The target was an AbrB/MazE/SpoVT family DNA-binding domain-containing protein from Oceanobacillus.

Target sequence: MKCETITLPNKRDQLTNTGIICKLNKRMTITIPKKIRKRLSLMAGDEVAISMIAKSNELIIRKVIEDTLDNKMIINEKGAIRIPIELRRFLSLENGDLFLLNLKDHGPFISLKKLSK

Starting nanobody, numbered sequentially along the chain: EVQLVESGGGLVQAGGSLRLFCAASGFTVSKNIMAWLRQAPGKRREWVALILPSGSTHYADSVKDRFTISRDNAKNTVSLQMNSLKPEDTAIYFCARLRIGEPALWGQGTQVTVSS

Modelled complex:
């Protein structure tokens, strides 16, 4: 069995490199696109850990498979995840904020980089 | 048909400048989020710059203050002015239209090579 830490060959519709945009809605949730959820095996009801990288205005979201001190949230039936209030305050998040979605190497997690005005 | 075509790539010495162009057809650039991304050999594609319909611009930290994204609404084009080029800027550069919750539309890419 081959476990790849890979730089994938460049494919036209590779989701990991698409630069997908996500939007924070008025209920302070972000919906993860279905194609991304399928790639990461994220289902409604799954627990996700949310952390941040303040220096780069990033939210990091990953499926919980081990104990963690990170904030844990539930992905809902529409694929939406509520952002914890402490992270919203630290990053000054507001309704309508846009994020650039990337998939990180070496792990099934999502990076949401906040786009600032 | 919806299409993006990049041009303006080439070979340039470190410290030099280059301007990339992206011609769009089948949609209006000023009503869409437009971006430049790049892929260096052996690396993942990374975002470089983007411009929102409002005209607001955003840059990756690695290119901030050296690169400028702009658009020409009359010609329906997006440009990337690249100054103070470094060998690490060597990559294939792609123009893209980004949409919320959808994969981006990509152009074919244009090669930029920065020599020492």

All structures and changes in binding described here were computed, and none was measured.

The first step was P to W at position 103, in the binder's CDR3, and the predicted call was worse. The proline had made no steady contact with the target, and with tryptophan the complex could not be modelled reliably. A bulky ring may have crowded the loop, but no contacts were available to test that idea.

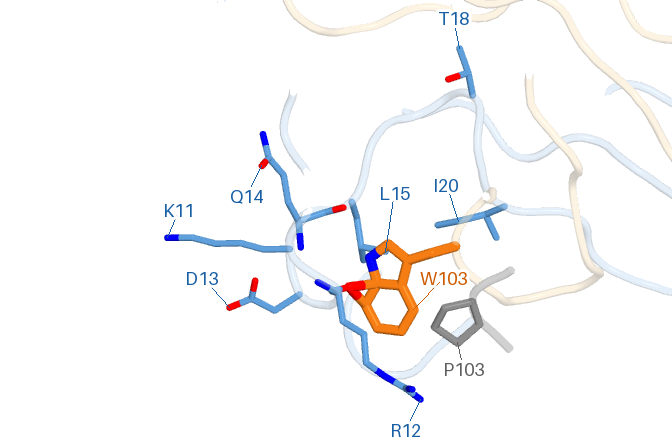
P to W at position 103 near target Q14, T18 and I20, with the old side chain in gray, the new one in orange and target residues in blue. Each close-up shows one of several predicted models, with close polar atoms joined by dashes; the discussion ignores those that don't recur across predictions.

With L to P at position 50 in CDR2 and A to V at position 104 in CDR3, predicted affinity came out behind the parent sequence. Binder L50 had rested against target L115, while A104 only grazed target T18. The variant had no dependable binding geometry. Proline can disrupt a strand, making it a plausible culprit, but the replacements were not separated.

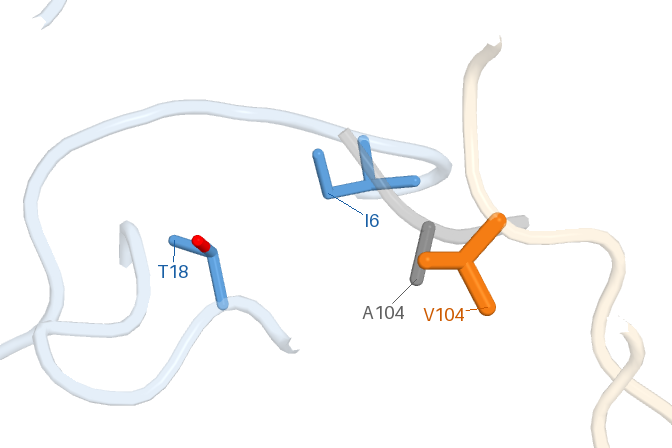
A to V at position 104, with target I6 and T18.

Next came three CDR3 replacements, L to F at position 98, I to L at 100 and E to R at 102, and the computed verdict was a loss. Binder L98 had lain against target G19 and I21, binder I100 against target I21, K23 and L98, and binder E102 just within reach of target I20. No convincing complex emerged, so the cause remained open.

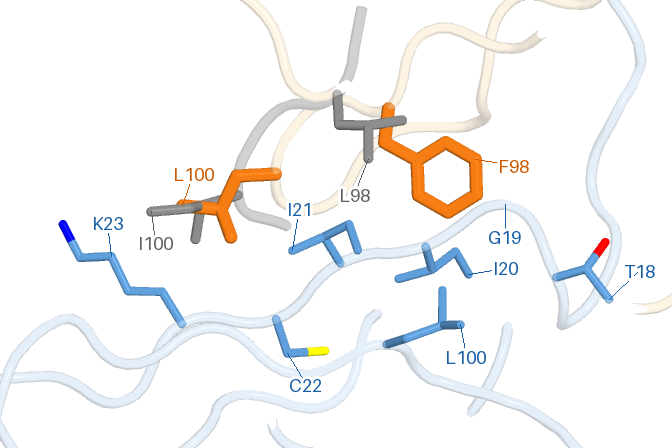
L to F at position 98 and I to L at 100, with target G19, I21 and K23.

In silico, I to W at position 33, L to N at 98 and P to S at 103 together lowered affinity. Binder I33, in CDR1, and binder L98 had both leaned on target I21. Making one much larger and the other polar may have spoiled that hydrophobic patch, although the variant's placement was too uncertain to tell.

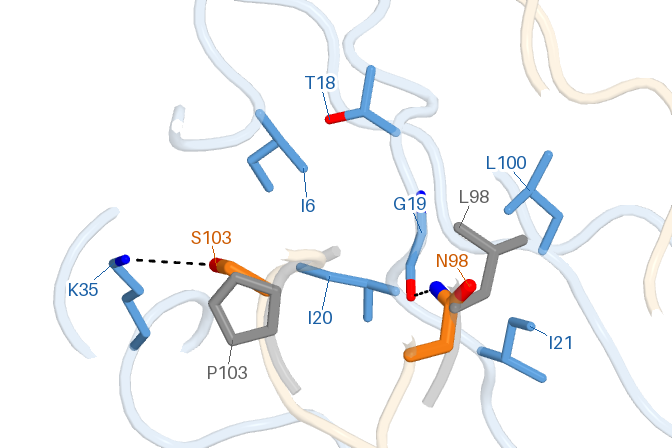
L to N at position 98 and P to S at 103, with target G19, I21 and K35.

Given R to K at position 99, the modelled complex was about as stable as before. The binder shifted on the target, but lysine, like arginine, kept a positive charge in CDR3 and only brushed target I21. The parent sequence stayed.

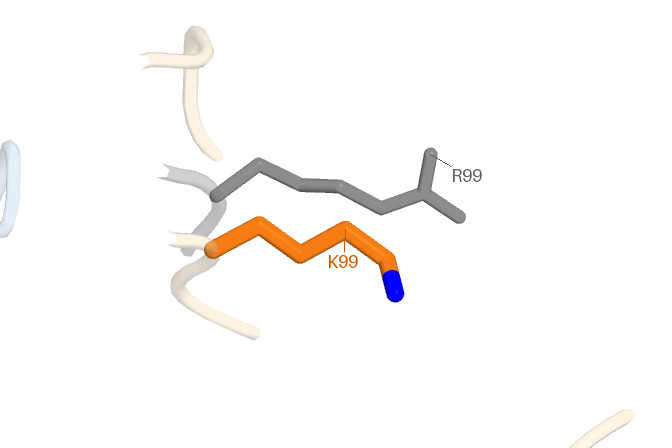
R to K at position 99, with no target residue close enough to be drawn.

Swapping H to M at position 58, in CDR2, left an equally good predicted binder. Histidine had contacted target L115, and methionine also reached S116 and K117 at the target's C-terminus. The binder moved, bringing its framework W47 onto L115 too. These extra contacts brought no clear benefit, and the replacement was dropped.

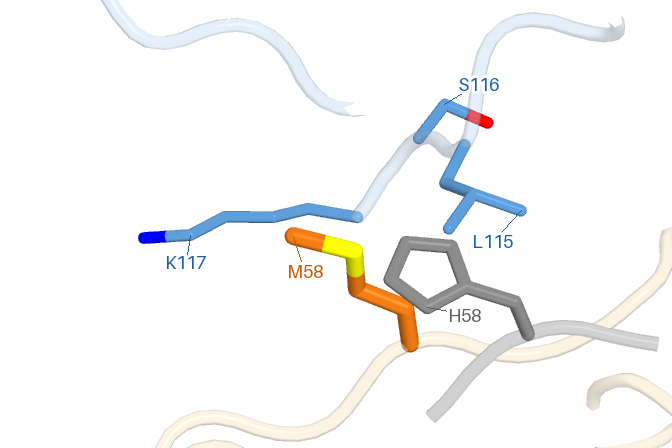
H to M at position 58, with target L115, S116 and K117.

For T to V at position 57, H to Y at 58 and L to M at 98, the predicted call was better. Binder Y58 spread across target L115, S116 and K117, V57 came lightly against K117, and binder M98 kept target I21 while leaving G19. As the binder resettled, its W47 met target L115 and its L52 met target L98. Broader hydrophobic packing may have helped, though no single replacement could be credited. This became the parent sequence.

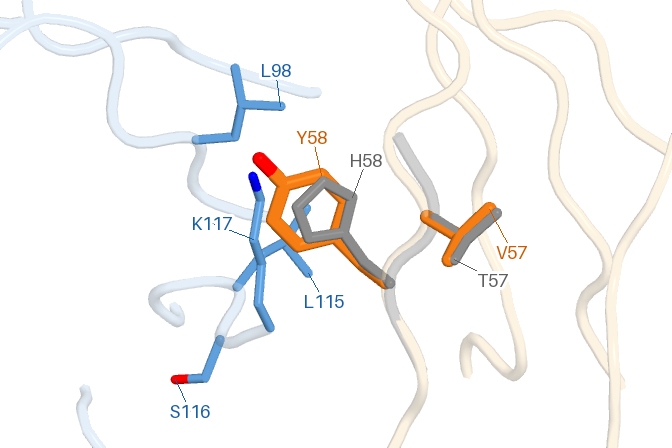
T to V at position 57 and H to Y at 58, with target L115, S116 and K117 and the old binder laid onto the new pose.

The computed affinity of the variant with A to P at position 104 came out ahead, and it was carried forward. Alanine had held no steady contact in the parent sequence, whereas proline sat against target T18 and G19. Binder R45 also gained a hydrogen bond to the backbone of target N17. The ring probably both stiffened CDR3 and fitted the surface left open by the target's glycine.

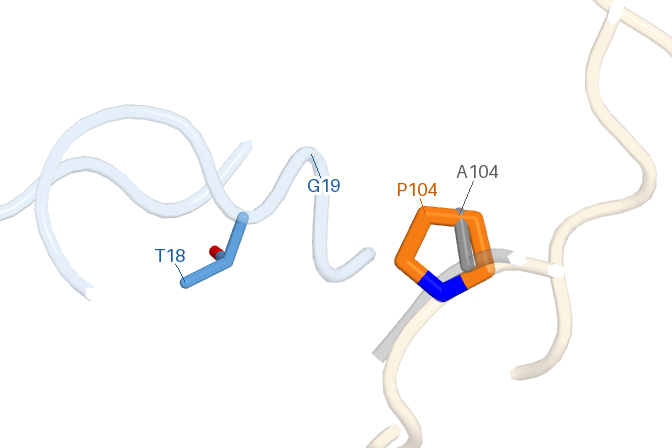
A to P at position 104, with target T18 and G19.

The next step paired L to G at position 50 with G to S at 101, and the predicted verdict was a loss. Binder S101 kept the main-chain hydrogen bond to target I21 and added contact with target P33. Glycine at 50, however, gave up target L115, and binder R45 lost its new bond to target N17. Removing the leucine's hydrophobic surface seemed the likelier cost.

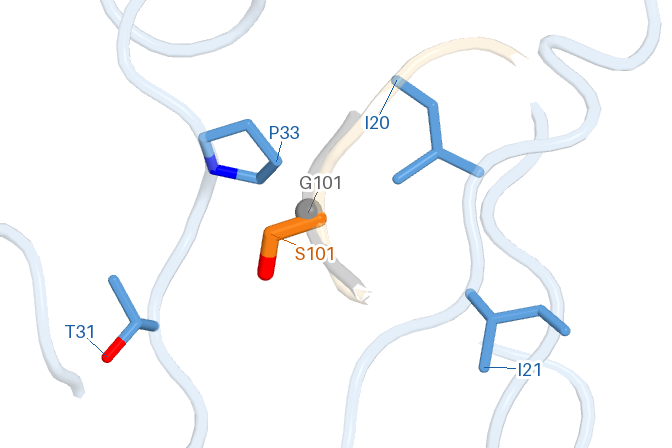
G to S at position 101, with target I21, T31 and P33.

In silico, Y to F at position 58 did not appreciably alter affinity. Phenylalanine covered the same target residues, L115, S116 and K117, suggesting that the hydroxyl contributed little. The parent sequence kept its tyrosine.

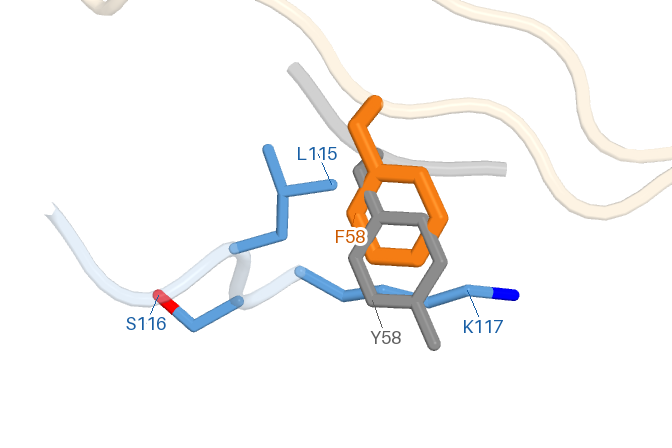
Y to F at position 58, with target L115, S116 and K117.

Once the binder acquired E to R at position 102, the complex was predicted to be more stable, and the replacement was kept. Glutamate had grazed target I20, and arginine grazed G19 as well, too little to explain the gain. Since this replacement had been part of an earlier losing trio, that loss probably reflected its companions or the different background.

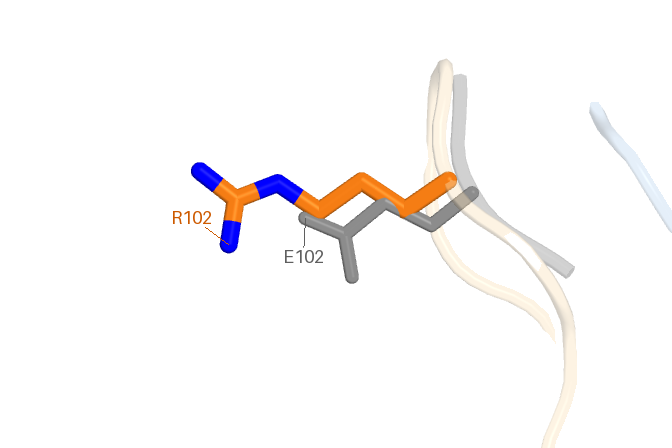
E to R at position 102, with no target residue near enough to be shown.

Swapping in L to A at position 52, R to K at 99 and G to T at 101 left a much weaker predicted binder. Alanine in CDR2 no longer reached target L98. Binder K99 still skimmed target I21, T101 kept the backbone bond to I21 and added target P33, and binder R44 gained a hydrogen bond to target T16. The lysine had been neutral alone, so suspicion fell mainly on the lost leucine contact.

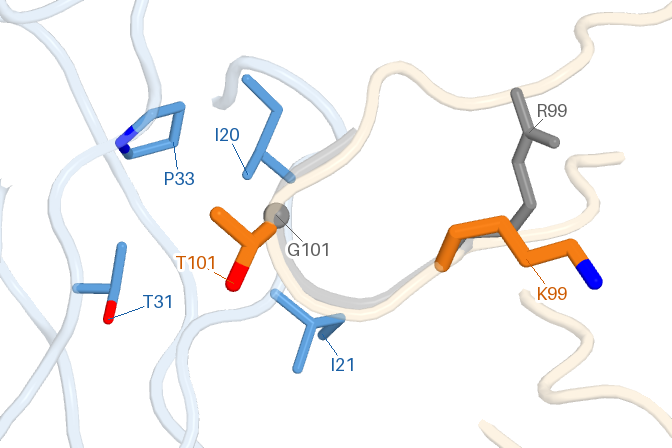
R to K at position 99 and G to T at 101, with target I20, I21, T31 and P33.

For R to W at position 102 with P to K at 104, the predicted call was far worse. Both residues had lain by target G19, the proline more closely, and without them the binder found no reliable placement. A long, flexible lysine may have been a poor substitute for the compact ring, but the tryptophan could also have been responsible.

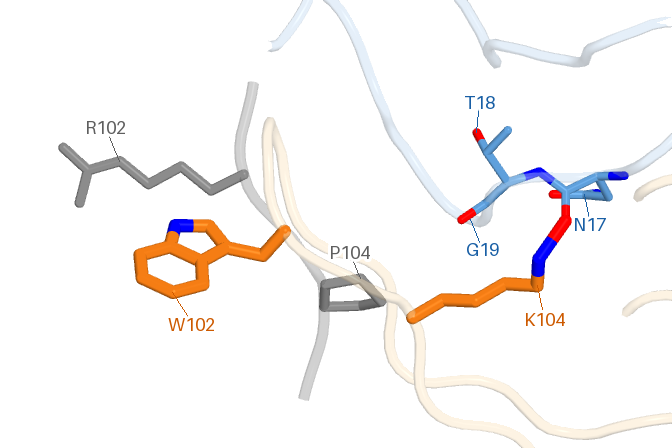
R to W at position 102 and P to K at 104, with target N17, T18 and G19.

With G to N at position 101 and P to D at 103, modelled affinity came out ahead of the parent sequence. Binder N101 preserved the backbone bond to target I21 and reached target P33. At 103, a glancing contact with target I20 gave way to a salt bridge with target K35, while binder I100 slipped off I21. The charge pair was an attractive explanation, though it was not isolated. Both replacements were carried forward.

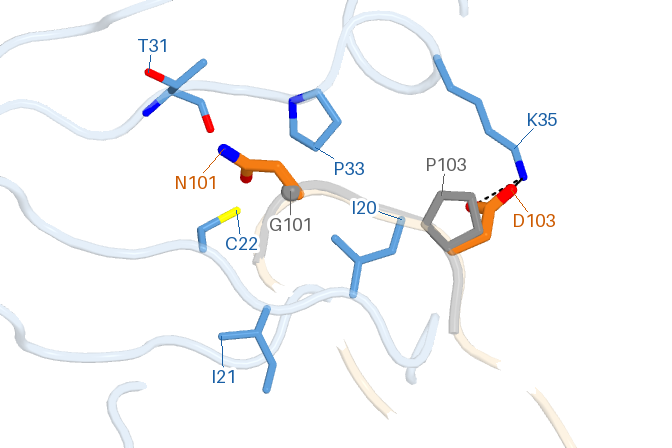
G to N at position 101 and P to D at 103, with target I21, P33 and K35.

Then came L to F at position 50, and the computed verdict was a large loss. Phenylalanine kept target L115 and added target I21, which binder I100 also regained. But binder L37 lost target N17, and binder R45 lost both target T16 and its main-chain bond to N17. The larger ring may have levered the framework away from that target loop.

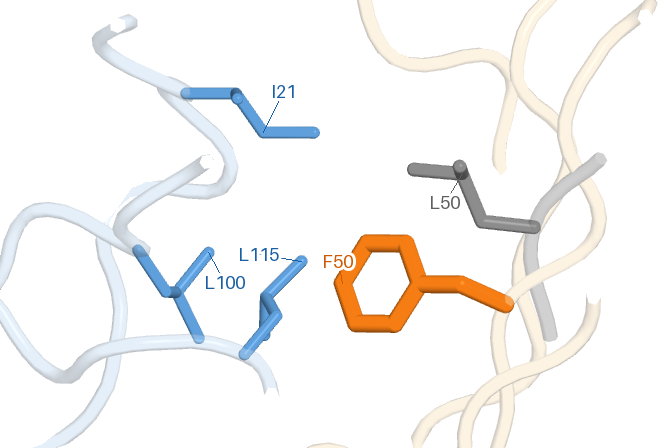
L to F at position 50, with target I21, L100 and L115.

In silico, Y to L at position 58 sharply lowered affinity. Leucine met target K113 instead of L115, S116 and K117, and the binder shifted. Its I100 regained target I21, but its L37 left target N17 and its R44 left target Q14 and L15. A short, branched side chain apparently could not span the target's tail as tyrosine, phenylalanine and methionine had.

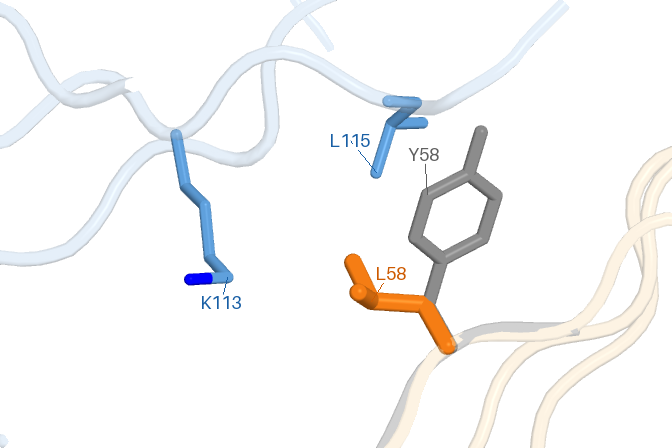
Y to L at position 58, with target K113 and L115 and the old binder laid onto the new pose.

Given D to T at position 103 and P to N at 104, the predicted complex was much less stable. Threonine still touched target K35 but could not form the salt bridge, and asparagine traded proline's packing on target G19 for a hydrogen bond to its backbone. The binder moved, its L37 and R44 again losing target N17, Q14 and L15. New contacts from binder Y58, I100 and W106 evidently did not compensate.

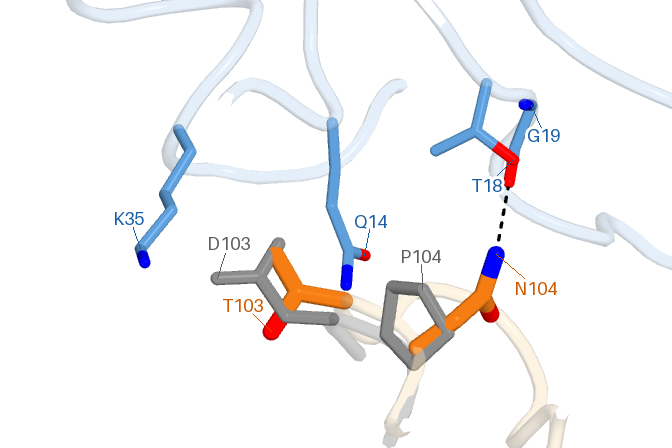
D to T at position 103 and P to N at 104, with target G19 and K35 and the old binder laid onto the new pose.

Swapping in V to Y at position 57 and N to T at 101 left a predicted binder about as good as the parent sequence, which was retained. Each position kept its main-chain hydrogen bond, 57 to target K117 and 101 to target I21, and threonine touched target T31 as well as P33. Around target I21, binder R99 gained a backbone bond and I100 regained contact, while I33 let go. Threonine's tolerance here further implicated the alanine at 52 in the earlier large loss.

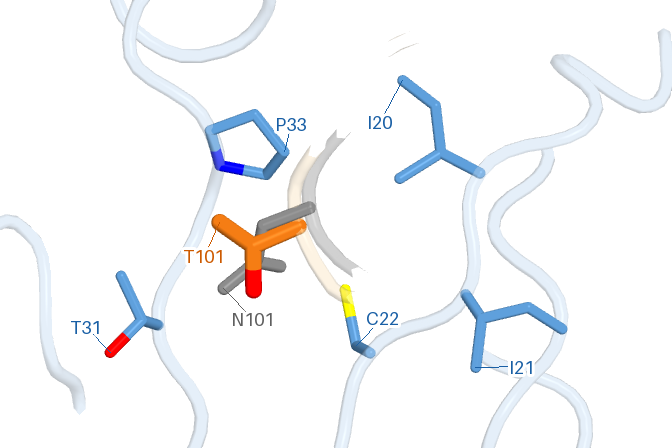
N to T at position 101, with target I21, T31 and P33.

The best design carried V57, Y58, M98, N101, R102, D103 and P104. It was predicted to bind far better than the starting nanobody, with a confidently modelled interface.

Final sequence: EVQLVESGGGLVQAGGSLRLFCAASGFTVSKNIMAWLRQAPGKRREWVALILPSGSVYYADSVKDRFTISRDNAKNTVSLQMNSLKPEDTAIYFCARMRINRDPLWGQGTQVTVSS

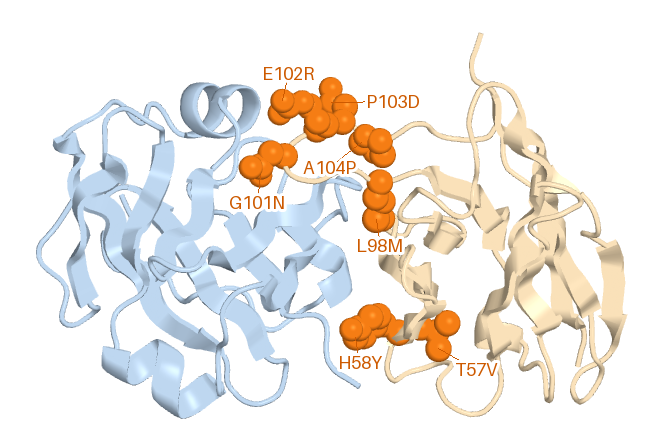
The final complex, with the target in pale blue, the binder in pale orange and side chains that differ from the start as orange spheres.

Taken together, the predictions favored a binder that held three parts of this target. Around the target's I21 strand, they favored hydrophobic I33 and M98, a main-chain bond from 101, proline at 104 against target G19, and aspartate at 103 opposite target K35. Arginine at 102 helped for reasons the contacts did not reveal. Toward the target's C-terminus, they favored leucines at 50 and 52, against target L115 and L98, and tyrosine or phenylalanine at 58 across L115 to K117, supported by binder W47. In the framework, binder L37, R44 and R45 held the target's Q14 to N17 stretch, with R44 also pairing with target D105.

The predictions disfavored tryptophan at 103, phenylalanine at 50 and leucine at 58, as well as combinations that stripped the leucine from 50 or 52 or the proline from 104. Extra contacts alone were no guarantee, since several of the largest predicted losses gained some while loosening the framework's hold on the target's N17 loop.